# Designing a minibinder for a DUF7673 domain-containing protein from Pseudomonadota

Target sequence: MRHSFPPPQDAPVVAENSSQTPFTQRLLEIRKRQASRPAIEAAGRQALHRLFTVAQGDTGQSRRVAAFLLGCYNGDRFPFDLTDFRSLDFELFDDCMAVLAMDAQPRQEVHLYFENGGQRFEEMAKRHAIPDIWRMNQELRQLKGE

Starting binder: GIEEMAEELIEEYEKNKDKREANKRDHGDILELVENYYKLEAMAKKSGSEDLEKEVEMFEKVLKELIEELIERIKEN

Here is the predicted structure of the unmutated complex.
């Protein structure tokens, strides 16, 4: 390696000073990612509450949103078909993306943002007749194992 | 120092059983950064480079600030 690092570039941003070692570049990358999380979490929480409100309705959009939320809540029991996003209004789709961005590194489970969230999510599944696939598969195994 | 601050943060990450897997990435990142700090410090001592010495000082400052912010964020919940 050269005995001296090049002087800082004339780049307009701090990242252009990445003539620094890869160690510092990695630190700044991690810091940037961490700095974005509060905004992602704030937007995700707002989107989650809007989606939950929509999911309490009786429309087809309401059922699709409920299915998405249940997928976040328990994907083994309530798998969500990703192609169903094609049927959502754009505003609802954007809210789903915000929830997923938050839930990629969650502080807590999605239902814990709601008072009595576990009960409320289970009731939502029943109201929309969204099946518990894990339980259905267990019942099939029981019949097969007899 | 950095070691003590990193240990405190890692302990906070491990307290939450429900989020242990999600916190695993953050835990690994912090360990990586502490290791990288010592590697950078060793390079600076070996070379005597003024630029590397300045980089070590900046790295240490930024890393301490990051760890403090992360500890505060975890304790908010």
């Amino acid at each position: 390696m050269r005995h001296s690092f090049p002087p800082p570039q004339d780049a307009p941003v701090v990242a252009e000073n990445s003539s620094q070692t890869p160690f510092t570049q990695r630190l700044l990358e991690i810091r940037k990612r961490q700095a974005s999380r509060p905004a992602i979490e704030a937007a995700g929480r707002q989107a989650l509450h809007r989606l939950f409100t929509v999911a309490q309705g009786d429309t087809g959009q309401s059922r699709r949103v409920a299915a998405f939320l249940l997928g976040c809540y328990n994907g083994d029991r309530f798998p969500f078909d990703l192609t169903d996003f094609r049927s959502l209004d754009f505003e609802l789709f954007d809210d789903c993306m915000a929830v997923l961005a938050m839930d990629a590194q969650p502080r807590q489970e999605v239902h814990l943002y709601f008072e009595n969230g576990g009960q409320r999510f289970e009731e939502m599944a029943k109201r929309h007749a969204i099946p518990d696939i894990w339980r259905m598969n267990q019942e099939l195994r029981q019949l097969k194992g007899e | 120092g950095i070691e003590e601050m990193a240990e405190e943060l890692i302990e906070e990450y491990e307290k939450n059983k429900d989020k242990r897997e999600a916190n695993k990435r953050d835990h690994g990142d912090i360990l990586e950064l502490v290791e990288n700090y010592y590697k950078l410090e060793a390079m600076a001592k070996k070379s005597g480079s003024e630029d590397l010495e300045k980089e070590v000082e900046m790295f240490e400052k930024v890393l301490k600030e990051l760890i403090e912010e992360l500890i505060e964020r975890i304790k908010e919940n």

All structures and effects on binding described here are computed predictions, not measurements.

## Design 1: D29F

Binder D29, in helix 2, forms a salt bridge with target R26 and rests against I30. What does an aromatic ring do here?

Prediction: The modelled interaction is about as strong as before, so the starting binder stays. F29 lies against target I30 and Q34, while binder D26 loses its bonds to target Q34 and R37. Added packing may offset the lost polar contacts.

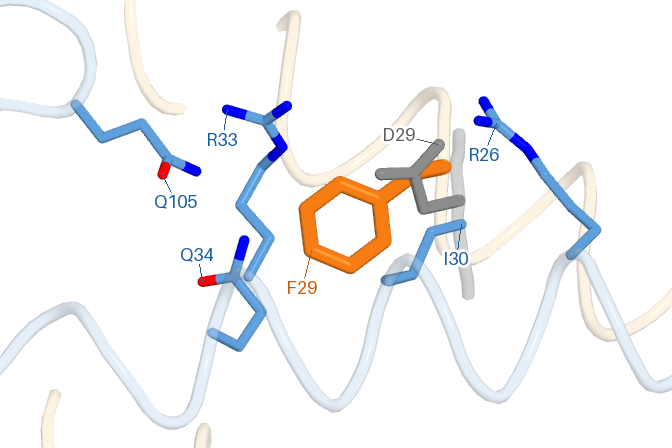
D29F near target R26, I30, R33, Q34 and Q105, with the old side chain gray, the new one orange and target residues blue. Here and below, any dashes link polar atoms that lie close in one sampled model; only those that persist from model to model count as bonds in the text.

## Design 2: A22L + N77Q

Binder A22, in helix 2, touches target P106, and the terminal N77 hydrogen-bonds to target R107. How do longer side chains fare?

Prediction: The pair is computed to be favorable and is carried forward. L22 reaches target Q108 as well as P106, while Q77 touches R107 without the hydrogen bond. Leucine may cover this target loop better, though neither change is tested alone.

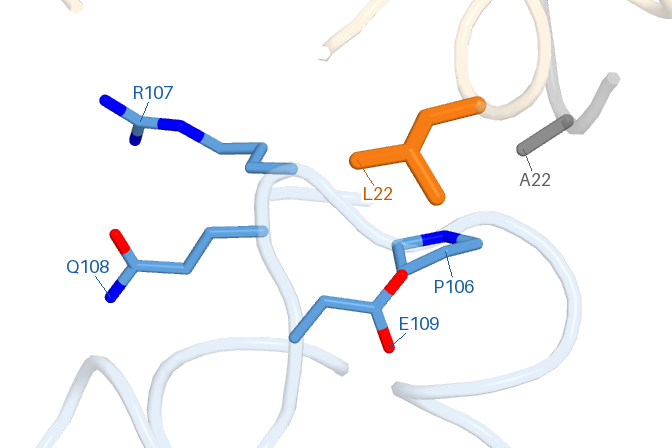
A22L beside target P106, R107, Q108 and E109.

## Design 3: R25G + E55R

Binder R25 leans on target Q105. Binder E55, in helix 3, contacts target Q20 and hydrogen-bonds to T21 and T24. What follows from trimming one and reversing the other's charge?

Prediction: This design is far inferior by the score and is dropped. The model cannot place it reliably. Arginine cannot accept hydrogen bonds as glutamate does, and glycine may loosen helix 2, so either could be responsible.

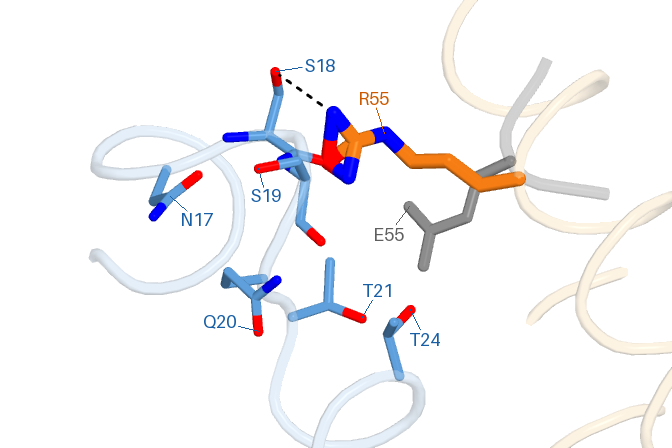
E55R near target N17, S18, S19, Q20, T21 and T24.

## Design 4: D29E

Binder D29 pairs with target R26 and touches I30. Does one more methylene matter?

Prediction: The modelled interaction gets stronger, making this the best design so far. E29 keeps the I30 contact but loses the salt bridge. Farther away, binder E76 and Q77 gain bonds to target R107, while several other helix 3 contacts fade. The benefit may come from this adjustment, since the local contacts do not explain it.

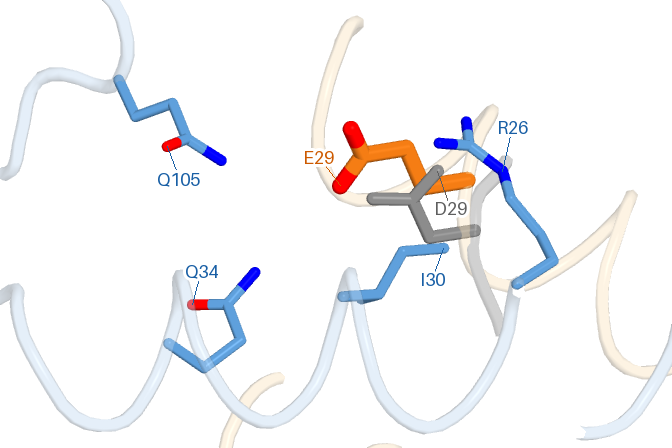
D29E with target R26, I30, Q34 and Q105.

## Design 5: E21Y + R73K

Binder E21 has no lasting target contact. Binder R73, in helix 3, bonds to target E41 and the Q105 backbone, but sits near the like charges of R37 and R107. What do tyrosine and lysine bring?

Prediction: The score is essentially unchanged, and neither change is kept. Y21 hydrogen-bonds to target E109, and binder L22 gains contact with target R107, while K73 disengages. Gains and losses may cancel.

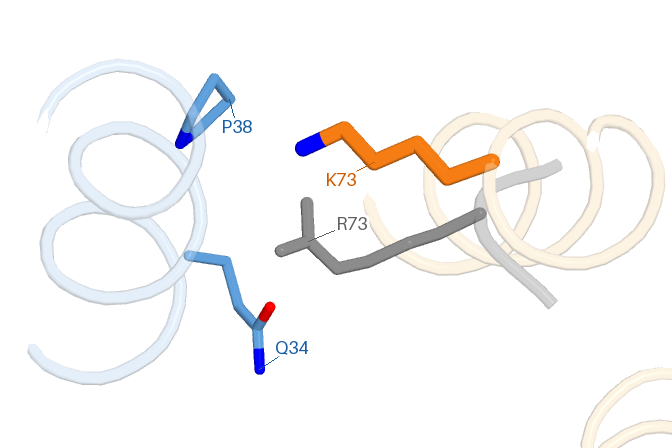
R73K near target Q34 and P38, with the old binder superimposed on the new pose.

## Design 6: D26E

Binder D26, in helix 2, forms a salt bridge with target R37 and a hydrogen bond with Q105. What does lengthening this acid do?

Prediction: The change is computed to be unfavorable and is left behind. E26 loses both bonds and only grazes target Q34, and binder R25 leaves target Q105. The shorter aspartate seems to fit the spacing here.

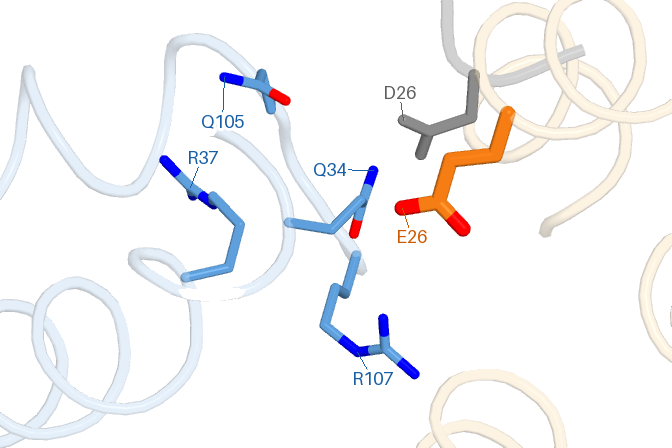
D26E among target Q34, R37, Q105 and R107.

## Design 7: L22I + E32D + L63F + Q77L

Binder L22 covers target P106 and Q108, E32 pairs with target R26, L63 brushes target L27, and Q77 bonds to the target R107 backbone. How does reshaping all four fare?

Prediction: The modelled interaction gets much weaker, and the design is discarded. I22 retains only target P106, D32 loses its partner, and binder D26 loses its bonds. F63 against target L27 and L77 against target R107 and Q108 evidently do not compensate. No single change can be blamed.

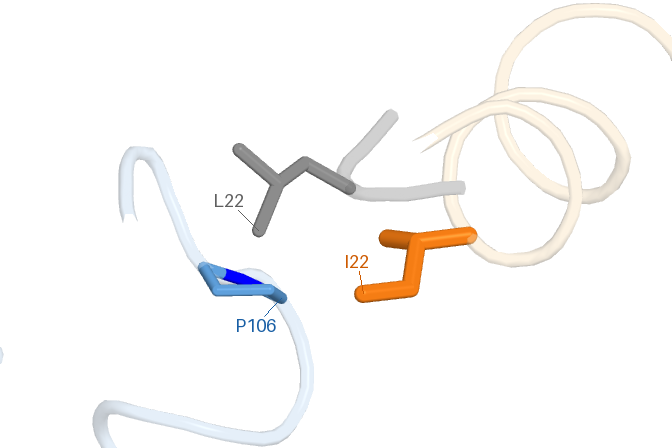
L22I beside target P106, with the old binder superimposed on the new pose.

## Design 8: E3K + F59Y

Binder E3, in helix 1, makes no lasting target contact. Binder F59, in helix 3, sits against target F23, T24 and L27. What do a charge reversal and an added hydroxyl do?

Prediction: The result is about level by the score, so Design 4 remains the best design so far. K3 stays out of contact, and Y59 keeps the same neighbors, suggesting room for the hydroxyl.

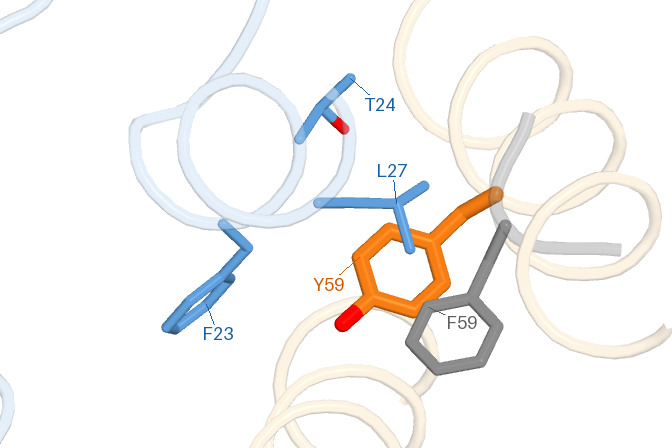
F59Y against target F23, T24 and L27.

## Design 9: L22Q

Binder L22 lies on target P106 and Q108. Can a polar side chain of similar size do the same job?

Prediction: Glutamine is inferior by the score, so leucine stays. Q22 only skims target Q105 and P106, and binder D26 loses its bonds to target R37 and Q105. Nonpolar packing on the proline probably helps seat this end of helix 2.

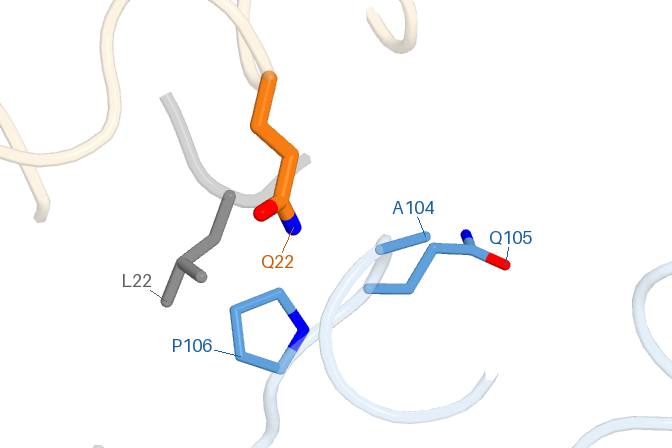
L22Q near target A104, Q105 and P106, with the old binder superimposed on the new pose.

## Design 10: E29S + L63W

Binder E29 rests on target I30, and binder L63 has only a glancing contact with target L27. What happens when one shrinks and the other grows?

Prediction: The combination is computed to be strongly unfavorable and is not kept. S29 hydrogen-bonds to target R26, but W63 still hardly reaches L27. Binder L22, R25 and D26 all lose contacts. Tryptophan's bulk might disturb the helices, though serine could also contribute.

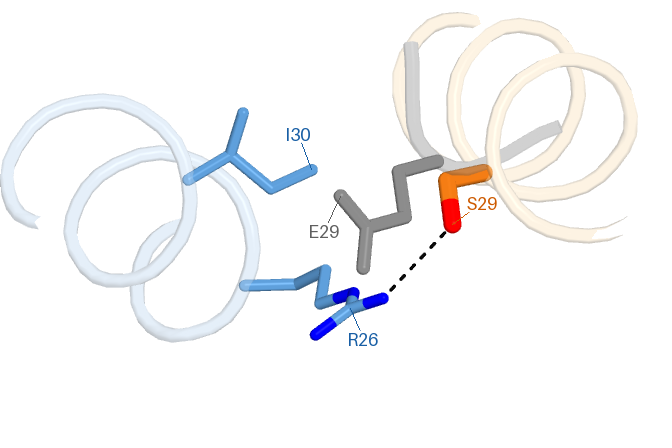
E29S with target R26 and I30, with the old binder superimposed on the new pose.

## Design 11: N36F + E55L + L66Q + R73F

Binder N36 touches target F23, E55 bonds to target T21 and T24, L66 lies against target R31 and Q34, and R73 bonds to target E41 and Q105. What if three polar residues become nonpolar and the leucine polar?

Prediction: The modelled interaction becomes far weaker, and the design is set aside. The binder adopts a different pose in which none of the new residues holds a contact. Removing several anchors at once is the likely cause.

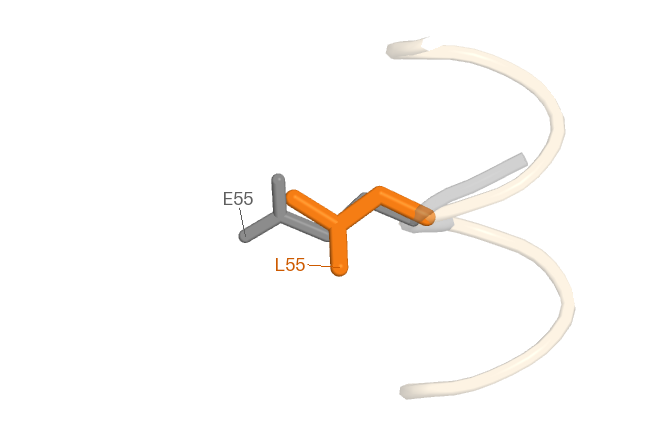
E55L, with the old binder superimposed on the new pose and no target residue close enough to draw.

## Design 12: F59L

The ring of binder F59 meets target F23, T24 and L27. Is a smaller hydrophobic side chain enough?

Prediction: Leucine is far inferior by the score and is not adopted. It touches the same residues, but the pose shifts, and binder L22, R25 and D26 lose contacts at the other end. A broad ring may be needed to set the binder's position.

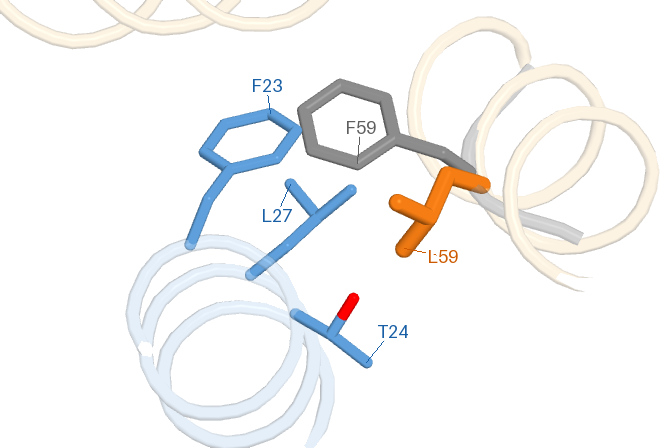
F59L against target F23, T24 and L27, with the old binder superimposed on the new pose.

## Design 13: D18E + N23F + F59Y + R73K

Binder D18 and N23, in helix 2, have no lasting target contacts. Binder F59 sits on target F23, T24 and L27, while R73 bonds to target E41 and Q105 near R37 and R107. How do these changes work together?

Prediction: The set is computed to be favorable and becomes the best design so far. The binder's new F23 and K73 both lie against target R107, and K73 hydrogen-bonds to the target backbone at Q105 and P106. Y59 keeps its neighbors, E18 makes no contact, and binder D26 loses its salt bridge to target R37. A closer grip on the loop may explain the gain, but no change is isolated.

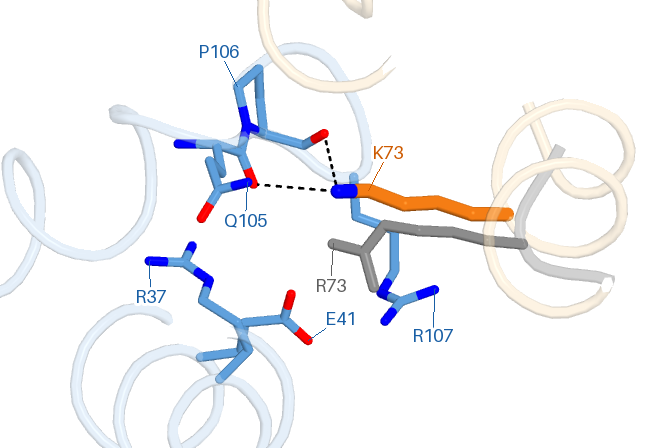
R73K among target R37, E41, Q105, P106 and R107.

## Design 14: Y59K

Binder Y59 covers target F23, T24 and L27. Can lysine's long chain stand in for the ring?

Prediction: The change is computed to be highly unfavorable, so tyrosine stays. No reliable binding pose emerges. Lysine probably both sacrifices the ring's packing and puts a charge against a largely nonpolar patch.

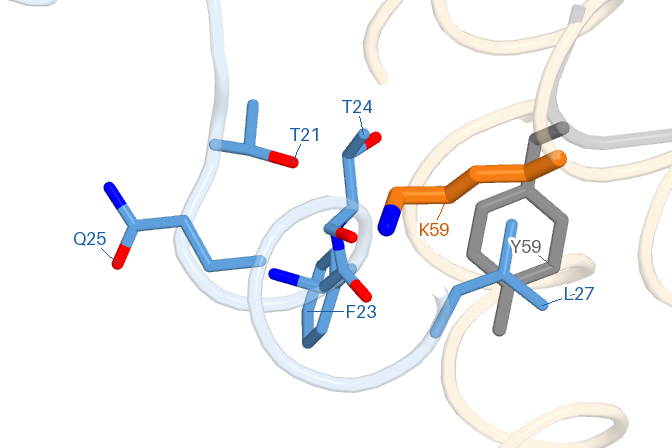
Y59K near target T21, F23, T24, Q25 and L27, with the variant superimposed on the earlier design's pose.

## Design 15: L22E + L63F

Binder L22 now spans target P106, Q108 and E109, while binder L63 grazes target L27. What do an acid and a ring offer?

Prediction: The modelled interaction gets much weaker, and both changes are dropped. E22 forms a salt bridge with target R107 and F63 rests on L27, but leucine's loop packing is gone, as is the bond from binder D26 to target Q105. This fits the preference for leucine in Design 9, though F63 may share the blame.

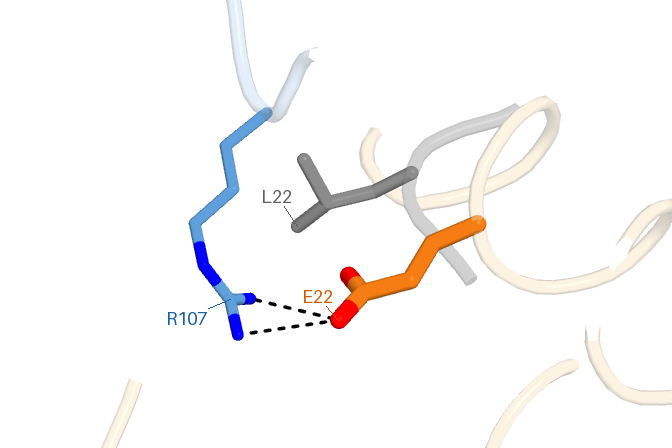
L22E beside target R107, with the old binder superimposed on the new pose.

## Design 16: E29D + M43A + L63H + E65V

Binder E29 now pairs with target R33, M43 touches target F23, L63 brushes target L27, and E65 has no lasting contact. How does the interface respond to these four changes?

Prediction: The design is far inferior by the score and is not kept. The model finds no dependable placement. Shortening residues 29 and 43 may remove useful contacts, and histidine may disturb helix packing, but the effects cannot be separated.

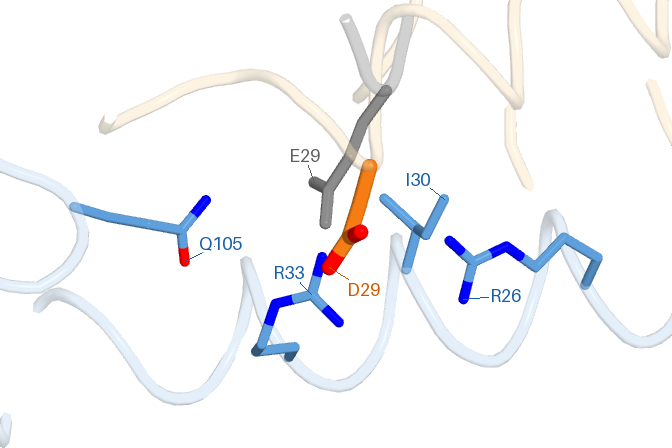
E29D near target R26, I30, R33 and Q105, with the variant superimposed on the earlier design's pose.

## What this target wants from a binder

The best design overall is Design 13, carrying D18E + A22L + N23F + D29E + F59Y + R73K + N77Q. Its modelled interaction is much stronger than the starting binder's.

Final binder: GIEEMAEELIEEYEKNKEKRELFKRDHGEILELVENYYKLEAMAKKSGSEDLEKEVEMYEKVLKELIEELIEKIKEQ

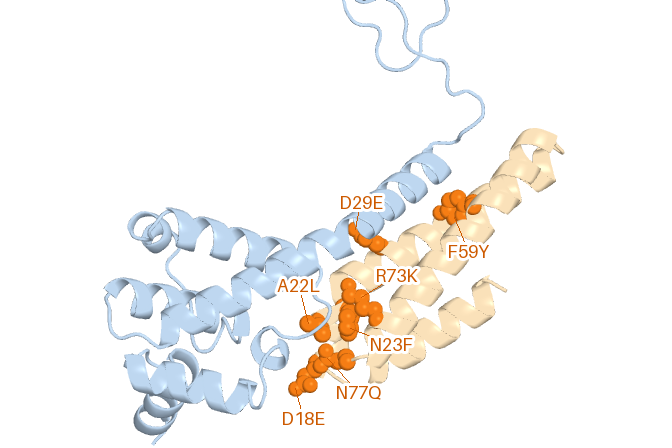
The final complex, with the target pale blue, the binder pale orange and side chains that differ from the start as orange spheres.

On the target helix bearing F23, T24 and L27, the predictions favor an aromatic ring at binder position 59, either phenylalanine or tyrosine. Binder L33, L40, M43, V62 and L66 extend the nonpolar packing, and E55 hydrogen-bonds to target T21 and T24, though none of these is tested alone. Along the same helix, glutamate is favored over aspartate at binder 29, and in the final model binder E29 and E32 pair with target R33 and R26.

At the target loop from A104 to E109, the predictions favor leucine at binder 22 and the short aspartate at 26, which bonds to target Q105. Binder F23, K73 and Q77 add packing and backbone hydrogen bonds there, but are supported only in combination with other changes.

The predictions argue against leucine or lysine at binder 59, polar residues at 22 and glutamate at 26. Replacing binder E55 or L63 also calls for caution: every design that does so is computed to be far weaker, although each carries other changes too.